Mutating a nanobody against a fungal Pop8-like protein

The target is a ribonucleases P/MRP subunit Pop8-like domain-containing protein from Agaricomycetes: MEPANHYIRFSVSPPNTDALTLRKALQDALSQTFGLVAANTYIDILWVAEDGTEVVLRVARSNAQRVLSAVAASAAYPRLSLVKSSAFLPSLLSVEPLS

The starting nanobody, numbered sequentially along its chain: QVQLVESGGGLVQAGGSLRLSCAASGRTSSIFATGWFRQAPGKEREFVAAIISIGSIPYYADSVKGRFTISRDNAKNTVYLQMNSLKPEDTAVYYCAAIGGFSDLLSEPSEYKYWGQGTQVTVSS

All structures and binding effects described here were computed, and none was measured.

The first variant, S30R/L106F, was predicted to diminish binding relative to the starting design, which remained the baseline. In CDR1, S30 had made a backbone hydrogen bond to target W47 and rested against target E50, while L106 in CDR3 had no consistent contact. Arginine might seem a natural partner for glutamate, but it needs far more room than serine. The variant could not be placed reliably on the target, so the cause was unclear.

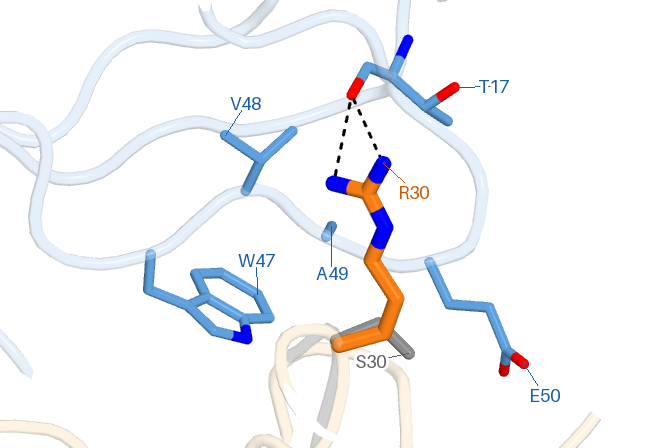
S30R near target W47 and E50, with the old side chain in gray, the new one in orange and target residues in blue. The close-ups each come from a single predicted structure, whose polar contacts are dashed; the discussion ignores those that don't recur across predictions.

With R27L/G55A, predicted binding was much weaker. R27 in CDR1 had only grazed target T17 and E50, and G55 in CDR2 had only grazed target L89. Such light contacts did not explain the loss, and no dependable model of the complex emerged. Glycine permits backbone angles that other residues resist, so a change in loop shape was one possibility.

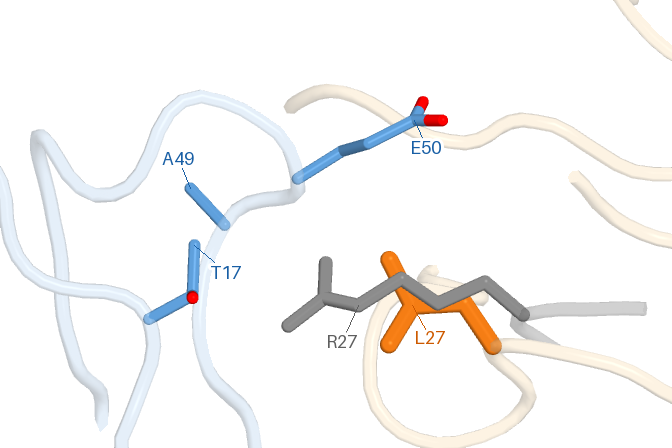
R27L beside target T17, A49 and E50.

F32L/G100R was predicted to diminish binding sharply. F32 in CDR1 had lain against target W47 and L93, and G100 in CDR3 had formed a backbone-to-backbone hydrogen bond with target E50. The new complex was too uncertain to read. Leucine offers less surface than a phenyl ring, and arginine may have crowded a spot where the two backbones met.

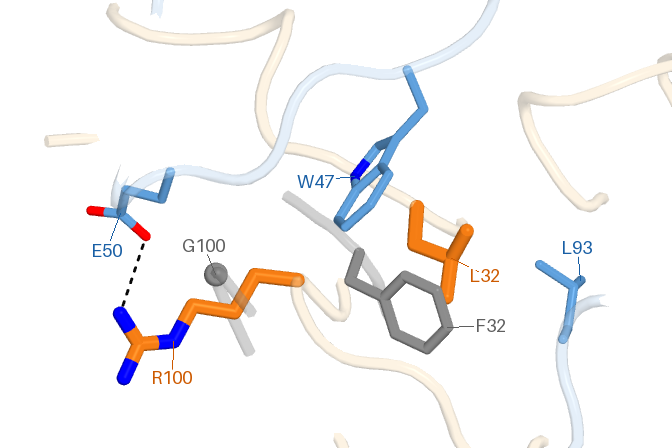
G100R and F32L with target W47, E50 and L93.

Predicted binding was also much weaker for I57V/G100S, which had no well-defined binding position. I57 in CDR2 had covered L89 and P90 on a target helix, and valine would reach less far toward them. Serine added a small polar side chain beside the backbone bond to target E50. Either change could have been responsible.

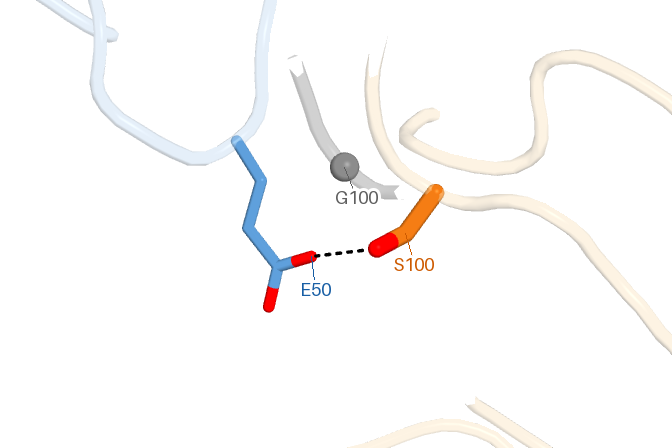
G100S next to target E50.

I31S/F102M made predicted binding much weaker. I31 in CDR1 had just brushed target W47, whereas F102 in CDR3 had sat against target R9, W47 and L93. A flat aromatic ring suits such neighbors, since it can lie against both an arginine and hydrophobic side chains. Flexible methionine may have been a poor substitute, though the model was too unsettled to show it, and I31 had changed too.

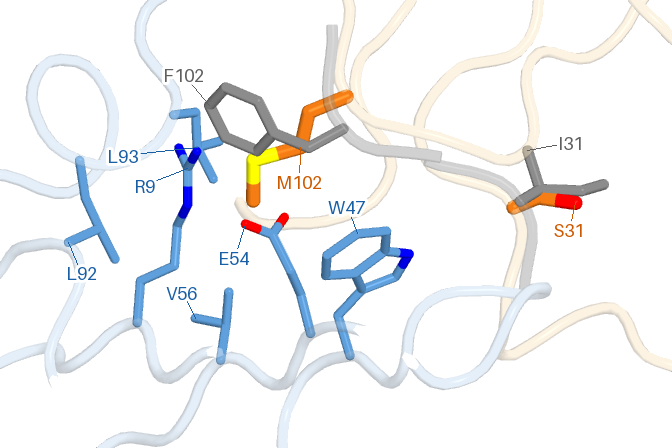
F102M and I31S near target R9, W47 and L93.

G101N/L106F was predicted to boost binding and became the new baseline. G101 in CDR3 had made only glancing contact with target W47. Asparagine there hydrogen-bonded to the backbone of target E50 and D51 and leaned against D51, a good use of a short amide beside an exposed loop. F106 reached target V95, giving that position the steady hydrophobic contact that leucine had lacked. Both mutations added contacts, so neither could take sole credit.

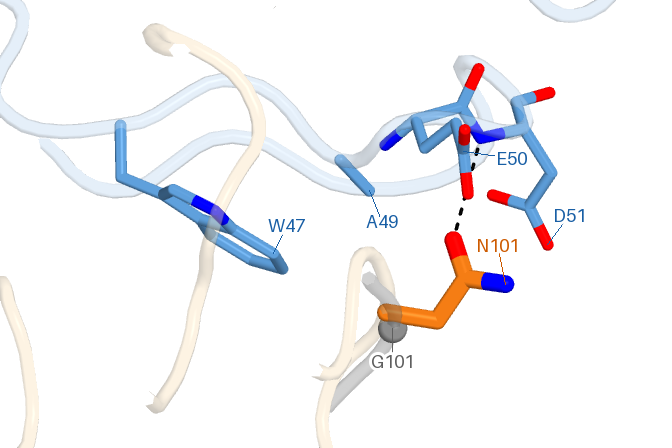
G101N beside target A49, E50 and D51.

Against this baseline, S30T/F32L gave weaker predicted binding. T30 kept serine's backbone hydrogen bond to target W47 and its contact with target E50. L32 still met W47 but no longer reached target L93. That lost contact was the likelier cause, suggesting that an aromatic ring was better at spanning the two residues.

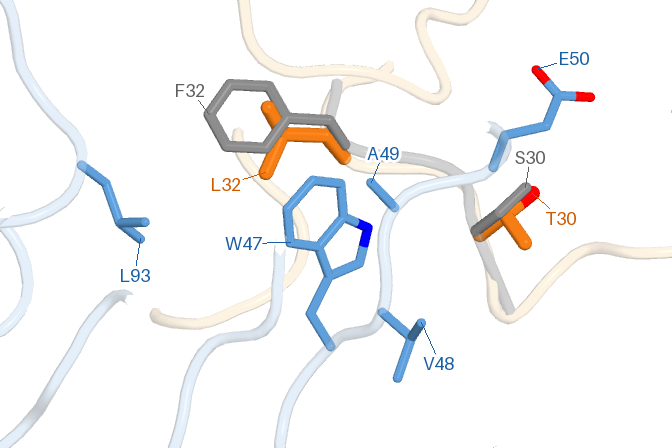
S30T and F32L with target W47, E50 and L93.

I54L/K113D was predicted to diminish binding. I54 in CDR2 had nestled in a hydrophobic patch formed by target L46, W47, V56, L89 and L93. Leucine, the same size but branched differently, lost touch with L89. In CDR3, K113 had formed a salt bridge with target E50, while D113 carried the same charge as that glutamate and made no lasting contact. Both losses plausibly mattered.

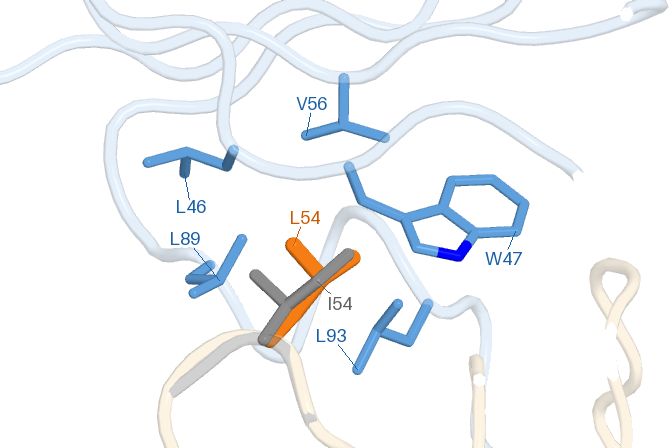
I54L among target L46, W47, V56, L89 and L93.

Y59F/N101W left predicted binding essentially unchanged, and the baseline was kept. Y59 in CDR2 had rested on target V95 and P97, but F59 held neither. W101 gave up the hydrogen bonds to the target's E50 and D51 backbone and only skimmed W47. Elsewhere, binder F102 regained a contact with target W47 that was absent in the baseline, and binder I54 lost target L93. The contacts did not readily explain the even result, which suggested that N101's hydrogen bonds were not indispensable.

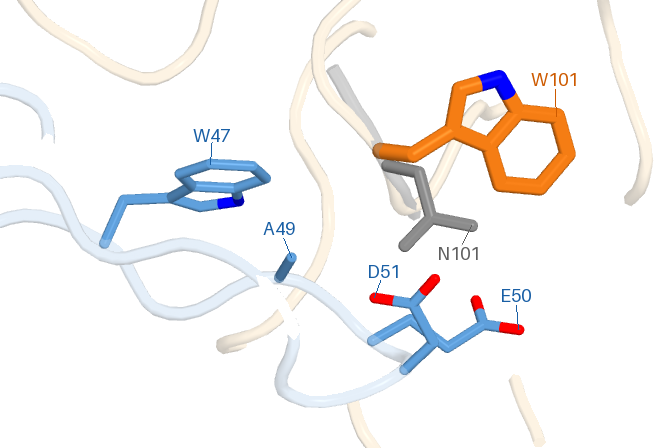
N101W near target W47, E50 and D51.

For R27L/G55P, predicted binding was much weaker, with no credible arrangement of the two proteins. As before, R27 had been at the fringe of target T17 and E50, and G55 at the fringe of target L89. Proline restricts the backbone severely and could have distorted the turn next to binder I54. However, both glycine replacements came with R27L, so the lost arginine was an equally possible cause.

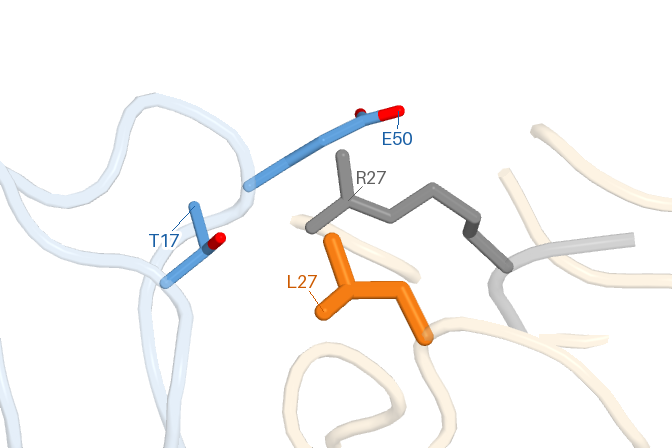
R27L near target T17 and E50.

F102Q/F106M was predicted to diminish binding greatly. It removed the rings that had met target R9 and L93 (F102) and target V95 (F106). The new contacts could not be determined, but a polar glutamine and a flexible methionine probably covered this largely hydrophobic surface less well.

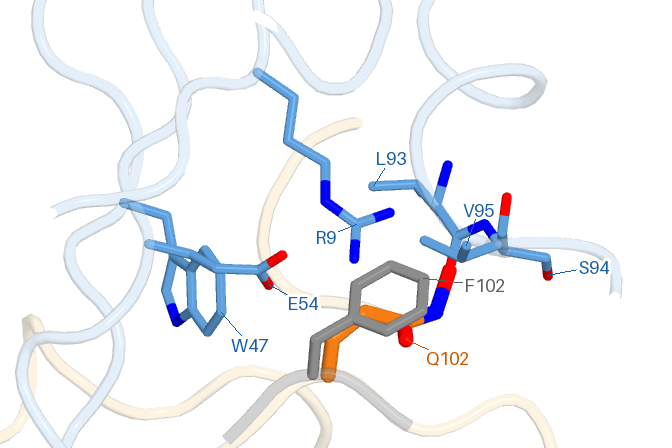
F102Q with target R9, W47, L93 and V95.

Predicted binding fell to a much weaker level with Y59F/Y114L, and the nanobody's placement became uncertain. Y59 had contacted target V95 and P97. Y114 in CDR3 had both hydrogen-bonded to target E50 and lain against it, and leucine has neither the hydroxyl nor the ring for that job. Since Y59F had appeared earlier without a net penalty, suspicion fell mainly on Y114L.

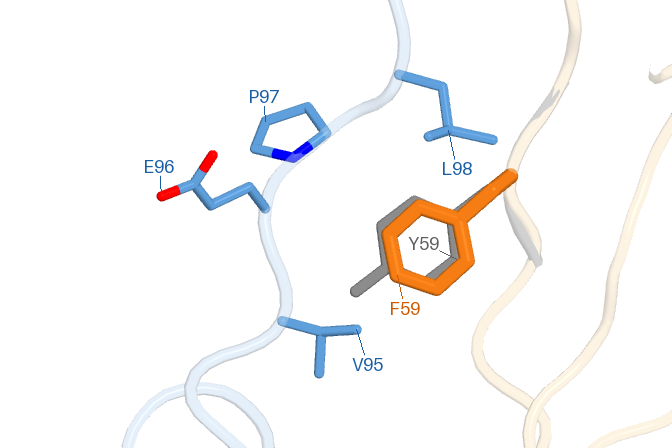
Y59F near target V95 and P97, with the variant overlaid on the earlier design's pose.

G100F/S107L led to much weaker predicted binding. G100 had supplied the backbone bond to target E50, and S107 in CDR3 had touched target L98. Leucine against leucine looks reasonable, but a phenyl ring at position 100 may have kept the backbones apart. No trustworthy structure was available to test that idea.

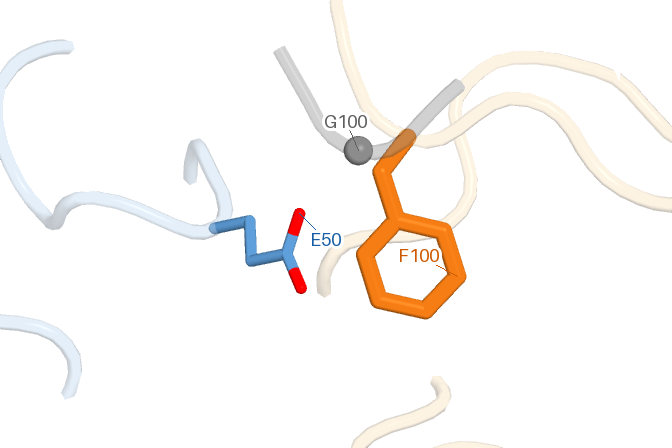
G100F beside target E50.

F102N/D104S was predicted to diminish binding heavily, again without a clear binding geometry. F102 had lain against target R9 and L93, and D104 in CDR3 against target V95. Asparagine is too small and polar to mimic a phenyl ring, which fitted the earlier results at position 102, although shortening D104 may have contributed.

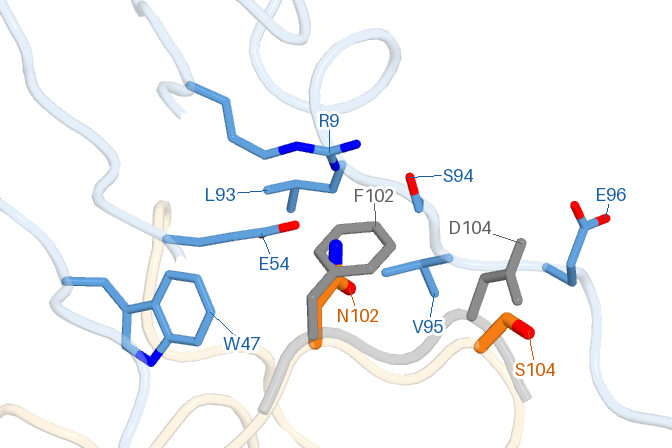
F102N and D104S near target R9, L93 and V95.

With G100H/S107F, predicted binding was much weaker. Rings replaced the small residues that had met target E50 and L98, respectively, and the model found no convincing fit. Crowding was a reasonable guess at either position.

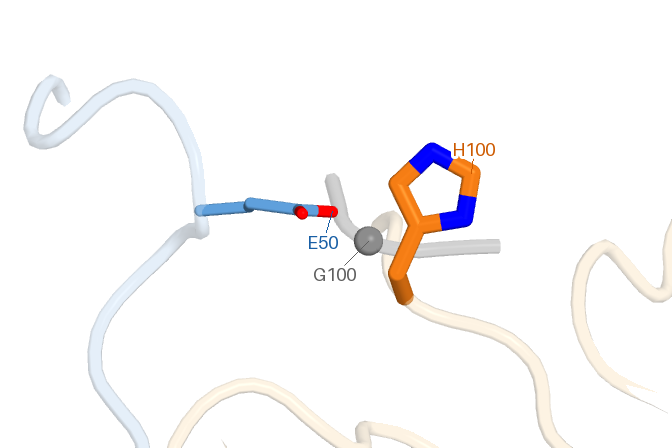
G100H next to target E50.

S29P/Y59I gave stronger predicted binding and was carried forward as the baseline. S29 in CDR1 had lightly touched target W47 and V48, and proline made no regular contact. I59 only grazed target V95, where tyrosine had rested on both V95 and P97. The gains appeared nearby, as binder I52 and I57 reached V95 and binder P58 reached target L98. The smaller residue at 59 may have let CDR2 settle closer, or proline may have steadied CDR1.

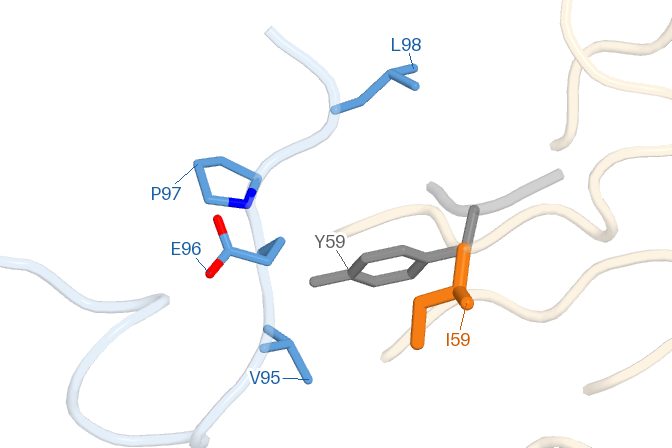
Y59I near target V95, P97 and L98.

F32Y/G100A was predicted to boost binding further, making it the next baseline. Y32 preserved the aromatic contact with target W47 and L93. A100 kept the backbone hydrogen bond to target E50 and added close contact with that residue, while binder F102 picked up W47 again. Position 100 apparently had room for a methyl group, whereas variants with larger groups there, even serine's, had fared poorly. All had carried a second mutation, though, and this gain could also have come from Y32.

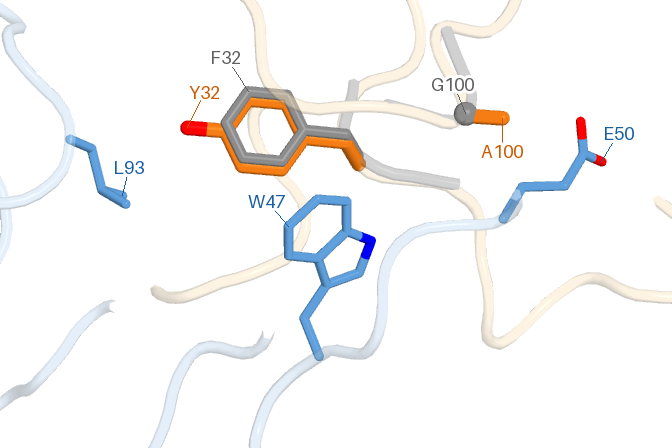
G100A and F32Y with target W47, E50 and L93.

F102L/K113S made predicted binding much weaker, so it was not kept. F102 had been in contact with target R9, W47 and L93, and K113 had been salt-bridged to target E50. The resulting complex was poorly defined. Leucine retained hydrophobicity without the flat ring, and serine dropped the positive charge, so both may have cost something.

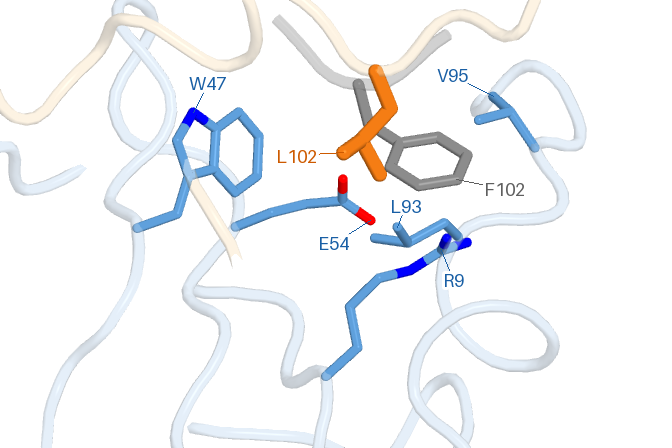
F102L near target R9, W47 and L93.

The best design overall was S29P/F32Y/Y59I/G100A/G101N/L106F. Its predicted binding was much stronger than that of the starting nanobody, with moderate confidence in the modelled interface.

Its sequence: QVQLVESGGGLVQAGGSLRLSCAASGRTPSIYATGWFRQAPGKEREFVAAIISIGSIPIYADSVKGRFTISRDNAKNTVYLQMNSLKPEDTAVYYCAAIANFSDLFSEPSEYKYWGQGTQVTVSS

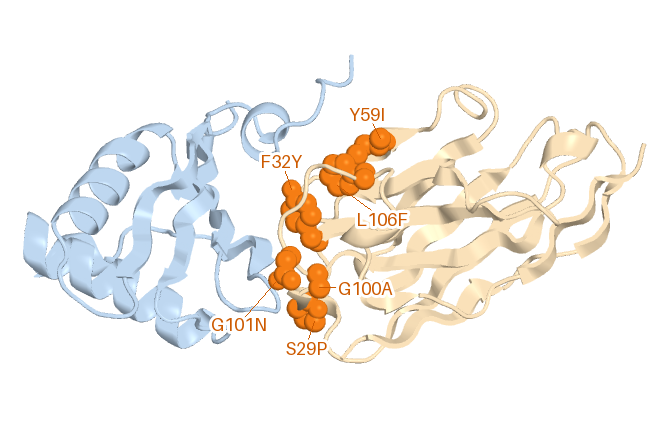
The final complex, with the target in pale blue, the nanobody in pale orange and side chains that differ from the start as orange spheres.

The predictions favor a binder that covers the target's hydrophobic surface around W47, L89, L93 and V95. On the nanobody, that means isoleucines at 52, 54 and 57, phenylalanine or tyrosine at 32, and phenylalanine at 102, where the ring also meets target R9. Phenylalanine at 106 extends the coverage to V95, and the smaller isoleucine appears to suit position 59.

The target's E50 loop calls for polar partners. The favored set is lysine at 113 for the salt bridge, tyrosine at 114 for a hydrogen bond, and alanine or glycine at 100 so the backbones can meet. Asparagine at 101 adds hydrogen bonds but seems replaceable, and a small residue at 30 sits against E50 while bonding to target W47.

The predictions argue against non-aromatic residues at 32 or 102, anything larger than alanine at 100, losing K113 or Y114, and changing R27 and G55 together. Because every variant carried a pair of mutations, these preferences for single positions remain inferences.